Replacements in a minibinder against a MarR family regulator

The starting design is a 76-residue minibinder that lays two helices along a DNA-binding MarR family transcriptional regulator from Actinomycetes. All structures and binding effects described here are computed, not measured.

Target: MSTELSAGELAAYFALRRAGDRLQRAVTGHLRDLGLTEVQFSVLAQLGESPDGIGMSDLAHRLVVTKSGLTYQAGQLESRGLVNRTADLDDDRAVRLRLTADGAELLARALPAHIALVRELFIDRMTPTQLAVLREALTHVAAD

Starting design: MMSKEERIEKLEELYEAIEEKMDQIDEVAEELLKEVAKSPDPLVSAKLFSLFRKSDKLFAMLQMIDEMIERVRAEQ

This is the structural model for those sequences.
């Protein structure tokens, strides 16, 4: 019918963009104060959930980044003593990435502040019912 | 040492200037979002799309500046 979006449809579209942009900017700023990029934080967070470490190809897939981009970021983190690169136990030619004690300590400081931002700017702005409906709706939007 | 530190200071100043521009864009966008919520207007919507595109570019520039600062700090 019409190729134009209704007022309600436009409002929803721009609200989603605005909320996402605001959250992303706040997270980036918070991480910057800790000397971390968003990708670097994501690497640390993934490794925090995997005490045995994660293979570089697997980690790049999980983070939806190129392997070359991840290799660069891993190098930056390793030079800071936050991660170690080691040979994979199941494949000597594969590289595995693990948190160091310093990396785990930095993650332990960064994660609560990150959660607090997500709560302040997103989660706590809704009732539990609104959040549940939003989660359901966004599953449809994010699906291929 | 001083040259390295001065270069970082200039990059930080640029970062802040871009943040100020993004804040100005956010203010304009907030006003236009109120208008869209009341009634659709193709010109207002086009302006909002343009503002979001500009903000995306500025945010990418912030990320580039941080990368540049990182490189300067790593110099001998």
């Amino acid at each position: 019918m019409s190729t134009e979006l209704s007022a309600g449809e436009l409002a929803a579209y721009f609200a989603l963009r605005r909320a996402g942009d605001r959250l992303q900017r706040a997270v980036t700023g918070h991480l910057r104060d800790l000397g971390l990029t968003e990708v670097q934080f994501s690497v640390l967070a993934q490794l925090g959930e995997s005490p045995d470490g994660i293979g570089m190809s697997d980690l790049a897939h999980r983070l939806v980044v190129t392997k070359s981009g991840l290799t660069y970021q891993a190098g930056q983190l390793e030079s800071r003593g936050l991660v170690n690169r080691t040979a994979d136990l199941d494949d000597d030619r594969a590289v595995r990435l693990r948190l160091t004690a310093d990396g785990a300590e930095l993650l332990a400081r960064a994660l609560p502040a990150h959660i607090a931002l997500v709560r302040e700017l997103f989660i706590d702005r809704m009732t539990p019912t609104q959040l549940a409906v939003l989660r359901e709706a966004l599953t449809h939007v994010a699906a291929d | 040492m001083m040259s390295k530190e001065e270069r970082i200071e200039k990059l930080e100043e640029l970062y802040e200037a871009i943040e100020e521009k993004m804040d100005q864009i956010d203010e304009v966008a907030e006003e236009l979002l109120k208008e869209v919520a009341k009634s659709p207007d193709p010109l207002v919507s086009a302006k909002l799309f343009s503002l979001f595109r500009k903000s995306d570019k500025l945010f990418a520039m912030l990320q580039m500046i941080d990368e540049m600062i990182e490189r300067v700090r790593a110099e001998q």

Binder L33, V36, L48, F49 and F52 cover the target's L10, Y13 and F14, while binder F59 rests against target Q24, R25 and T28. The binder's acidic residues pair with target R17, R18, R25 and R32. Each mutant is made from, and compared with, the working design, meaning the best so far. Replacements are always in the binder.

What do E30L and L33I do to the starting design?

Prediction: The mutant outperforms it in silico and becomes the working design. In the first helix, L30 trades a salt bridge with target R18 for nonpolar contact, plausibly using the arginine's hydrocarbon stem. I33, like the leucine before it, touches target F14 and R18. The gain comes despite binder D26 losing its salt bridge to target R25.

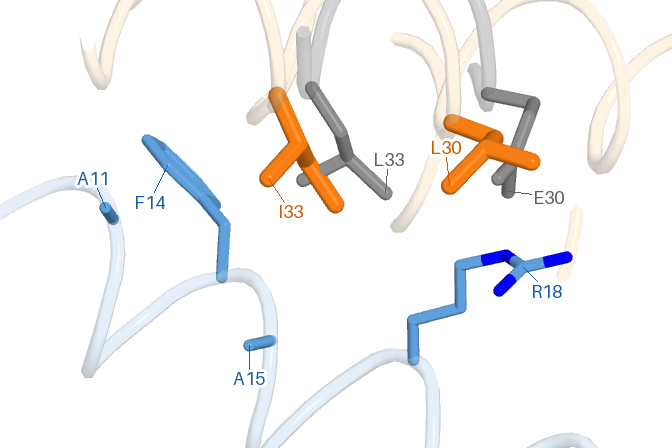
E30L and L33I near target F14 and R18, with old side chains gray, new ones orange and target residues blue. The close-ups each come from a single predicted structure, whose polar contacts are dashed; a bond that most other predictions lack is treated as absent in the text.

How does a mutant with E12R and M22Q fare?

Prediction: It underperforms badly in silico, and no reliable bound arrangement emerges. Binder E12 had paired with target R32, which an arginine would likely repel. Q22 puts a polar amide where methionine lay against target R25. Either could be responsible.

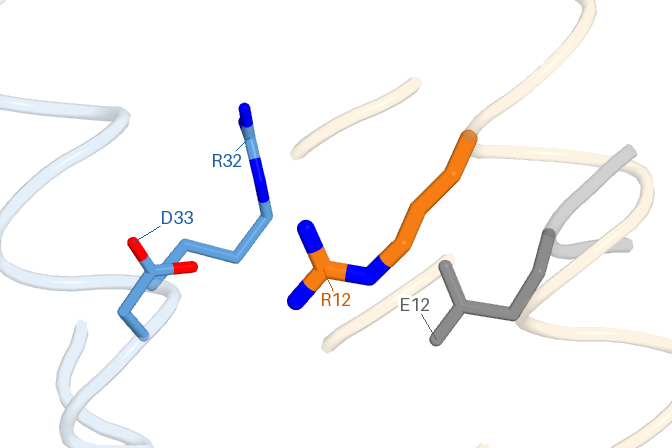
E12R beside target R32 and D33.

What follows from M22L with P40A?

Prediction: The pair is predicted to be beneficial and joins the working design. L22 still lies against target R25, and A40, in the loop between the helices, still meets target A7. Binder E19 gains a backbone hydrogen bond with target R25, and binder S45 reaches target L10, suggesting slightly closer seating.

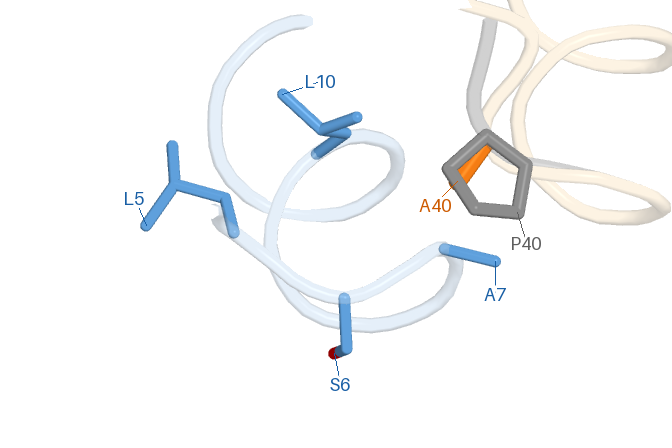
P40A near target L5, S6, A7 and L10.

What is the effect of L30I and L48P?

Prediction: A strongly deleterious effect is predicted. I30 and P48 keep their contacts with target R18 and F14, respectively, but binder A40 and S45 leave target A7 and L10. Proline lacks the backbone NH that a helix needs, so distortion of the second helix is a likely cause.

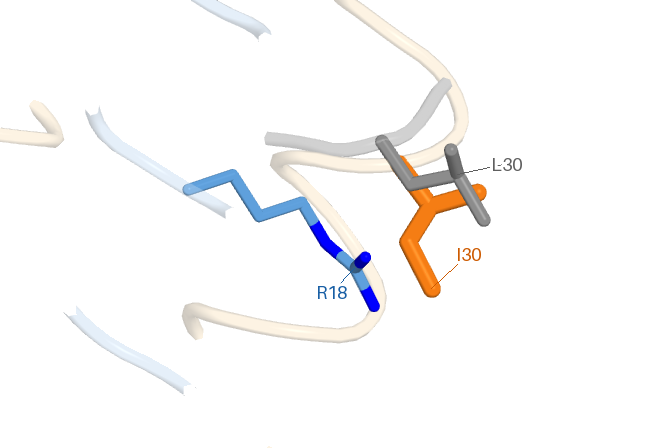
L30I beside target R18.

How do L30Y and E70D compare with the working design?

Prediction: Together they are predicted to be neutral and are not kept. Y30 lies against target R18 as leucine did, so a ring seems to fit here. Position 70 stays peripheral, brushing target Q40 and Y72 instead of Q76.

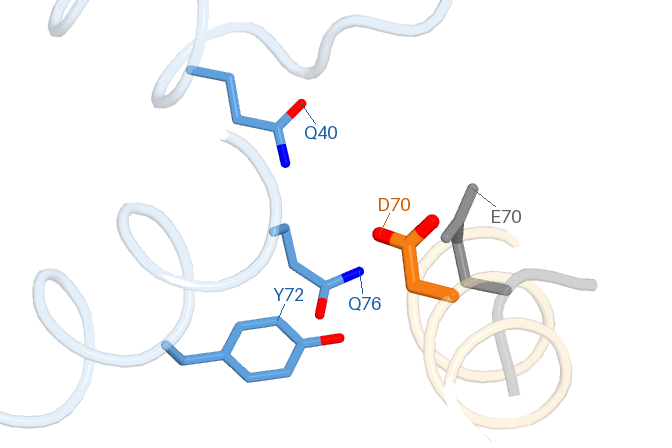
E70D near target Q40, Y72 and Q76.

What happens with L30K and S55P?

Prediction: The mutant falls far below the working design in silico. K30 still touches target R18 but brings a like charge close to it. P55, like the serine, only grazes target D21, yet may bend the second helix, and binder F59 loses target T28. Repulsion and distortion are both plausible.

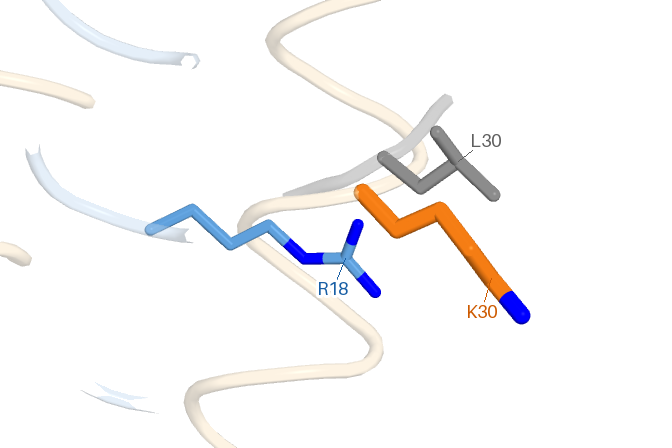
L30K beside target R18.

What about D23P with L30W?

Prediction: This combination is predicted to be strongly deleterious. W30 maintains contact with target R18, but P23 gives up a salt bridge to target R25 and puts proline inside the first helix. Binder E19 also loses its hydrogen bond to that arginine. Tryptophan itself cannot be judged from this mutant.

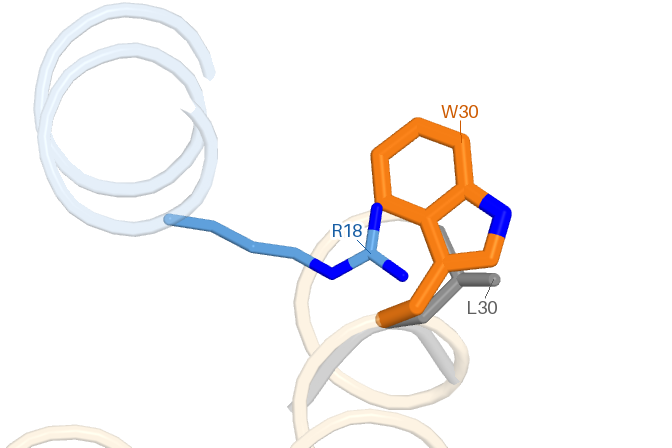
L30W beside target R18.

How does the design respond to D23F and A37S?

Prediction: It underperforms in silico. F23 finds no lasting partner in place of the salt bridge to target R25, and binder S55 takes over from E19 in hydrogen bonding to that arginine. S37 skims target A7 and A11 much as alanine did, making the lost charge pair the likelier cause.

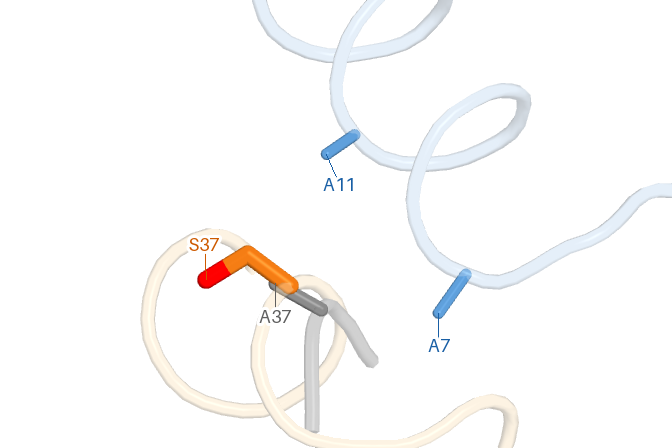
A37S near target A7 and A11.

What comes of combining E12L, I33K, A37G and I69A?

Prediction: The set is predicted to be highly deleterious, leaving the binder's placement uncertain. L12 cannot form the salt bridge to target R32, and K33 puts a positive charge where isoleucine met target F14 and R18. G37 and A69 replace residues with only light contact, though glycine may loosen the helix. No single cause can be identified.

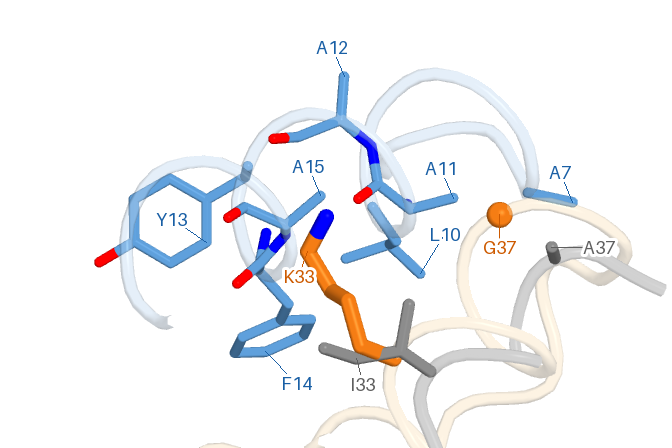
I33K and A37G, laid onto the earlier design's pose, near target A7, L10, A11 and F14.

What do L22E and V36I bring?

Prediction: The mutant underperforms by a wide margin in silico. E22 adds a salt bridge with target R25, but binder D23 loses its own and E19 loses its hydrogen bond, so the acids may be competing for one arginine. The larger I36 touches target A11 as well as L10, while binder S45 loses target L10.

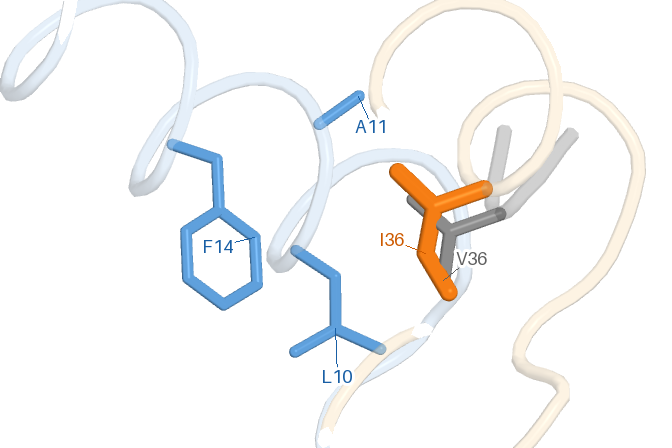
V36I near target L10, A11 and F14.

Where do E19Y and V36M leave the design?

Prediction: They are predicted to be deleterious. Y19 lies against target R25 and hydrogen bonds to its backbone, but lacks glutamate's complementary charge. M36 retains valine's contact with target L10, while binder S45 again loses that residue. Both mutants that enlarge V36 share this loss, which may indicate limited room.

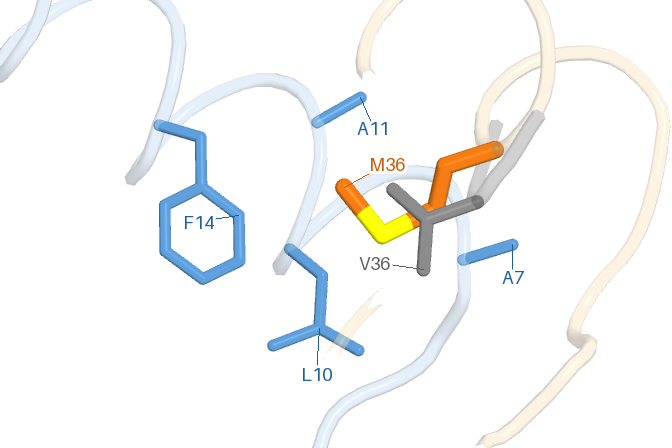
V36M near target A7, L10, A11 and F14.

What is the result of F52T with E70Y?

Prediction: The predicted effect is severely deleterious. Binder F52, in the second helix, spans target F14, R17, R18 and D21, whereas the small threonine only just reaches F14 and R17. Y70 makes fuller contact with target Q76 than glutamate did, but that probably cannot offset a gap in the middle of the interface.

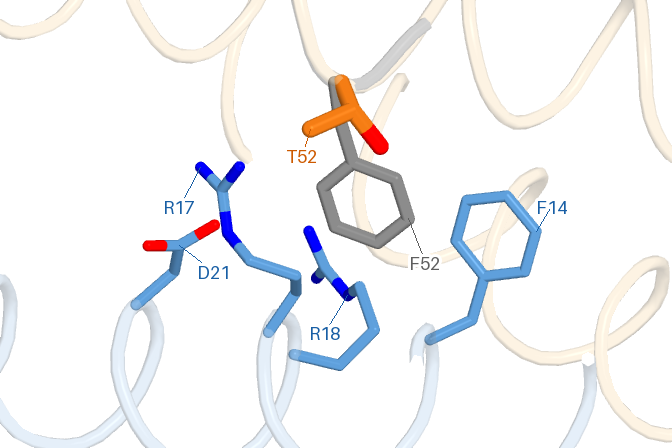
F52T among target F14, R17, R18 and D21.

How do L22Q and L48T perform?

Prediction: They underperform heavily in silico, with no dependable model of the complex. Binder L22 had covered part of target R25, and L48 part of target F14. Both replacements are more polar and would presumably shield those surfaces less well.

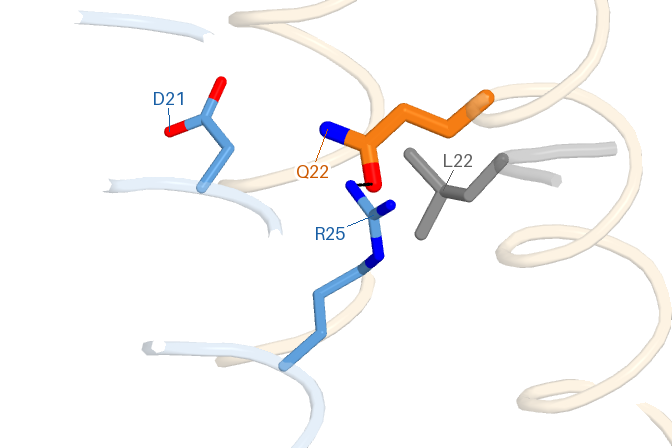
L22Q near target D21 and R25.

What happens when E20A, E67Q, E70A and R71D are made together?

Prediction: This mutant outperforms the working design in silico and takes its place. Positions 67 and 71, late in the second helix, previously had no stable target contact. Now Q67 hydrogen bonds to target Q73 and Q76, while D71 lies against target Y72 and hydrogen bonds to it and Q76. A70 makes only glancing contacts, and position 20 stays uninvolved. The new polar contacts may outweigh the salt bridges that binder E12 and D66 lose with target R32.

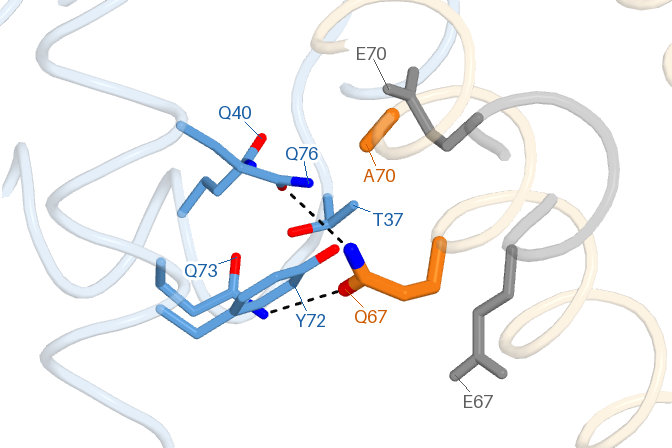
E67Q and E70A near target T37, Q40, Y72, Q73 and Q76.

What is the effect of L22D, D26Q, S45Y and F59T?

Prediction: A large deleterious effect is predicted. D22 exchanges nonpolar contact with target R25 for a salt bridge, and Q26 exchanges its salt bridge with target R18 for hydrogen bonds to R18 and D21. Y45 extends from target L10 to F14, possibly displacing binder F49, which loses target Y13 and F14. T59 gives up phenylalanine's contacts with target Q24, R25 and T28. The polar gains apparently cannot repay the lost aromatic packing.

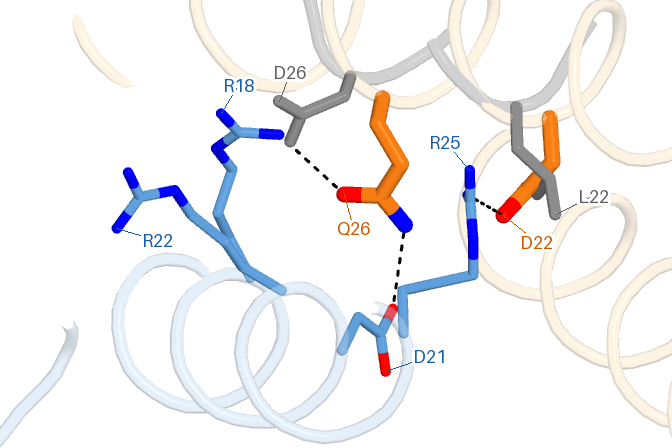
L22D and D26Q near target R18, D21, R22 and R25.

How does a mutant carrying E12D and D66S compare?

Prediction: It is predicted to be beneficial, and both replacements are carried forward. The shorter D12 restores a salt bridge with target R32, which E12 had come to touch only lightly. S66, like the aspartate, merely skirts target T28, R32 and T37. Binder Y15 and Q67 gain contact with target T28 and T37, respectively, and binder E19 gains a salt bridge with target R25, although Q67 loses its bond to target Q76.

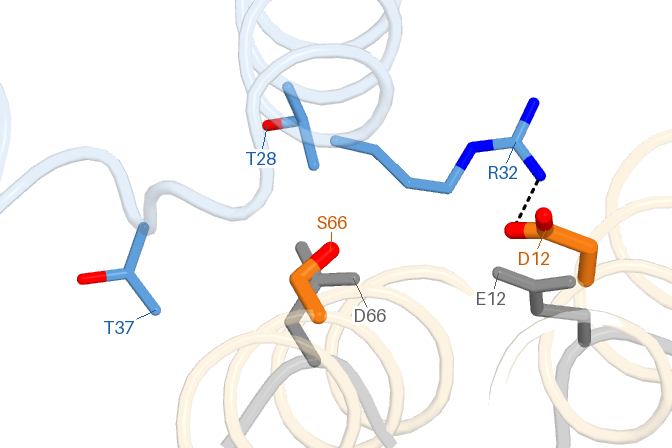
E12D and D66S near target T28, R32 and T37.

What follows from A40G, S45V, A70D and D71R?

Prediction: The mutant underperforms markedly in silico. G40 nearly loses target A7, while V45 adds target F14 to its contact with L10. Neither D70 nor R71 engages the target consistently, so the hydrogen bonds to target Y72 and Q76 vanish, as does binder Q67's bond to target Q73. Release of this end of the helix probably contributes.

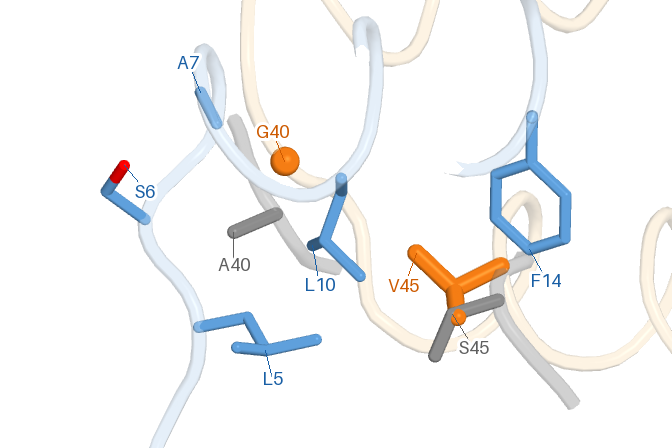
A40G and S45V near target A7, L10 and F14.

The best design overall carries E12D, E20A, M22L, E30L, L33I, P40A, D66S, E67Q, E70A and R71D. It far outperforms the starting design in silico, and its interface is predicted with confidence.

Final design: MMSKEERIEKLDELYEAIEAKLDQIDEVALELIKEVAKSADPLVSAKLFSLFRKSDKLFAMLQMISQMIADVRAEQ

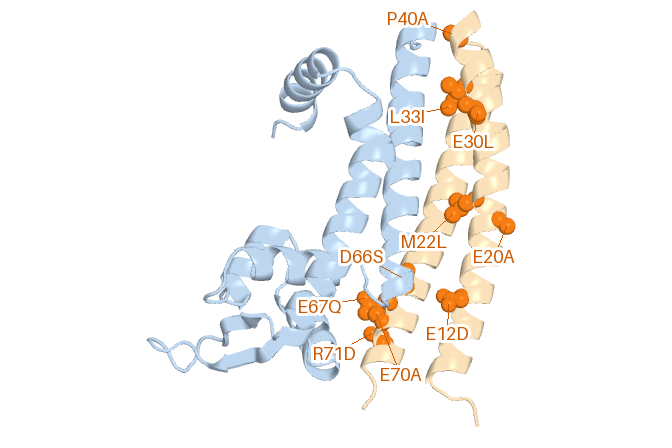
The final complex, with the target pale blue, the binder pale orange and side chains that differ from the start as orange spheres.

Because every mutant combines replacements, preferences at single positions are inferences. The predictions favor nonpolar cover over target L10, Y13 and F14, supplied by binder I33, L48, F49, F52 and a compact V36. They also favor keeping the aromatic F59 against target Q24, R25 and T28.

The target's arginines appear to want both nonpolar contact and opposite charge. Binder L22 and L30 lie against target R25 and R18, while acids at binder positions 12, 19, 23, 26 and 56 pair with target R32, R25, R18 and R17. Farther along, binder Q67 and D71 supply hydrogen bonds to target Y72, Q73 and Q76.

The predictions argue against proline inside either helix, positive charges facing the target's arginines, polar or acidic residues at binder position 22, and shrinking binder L48, F52 or F59.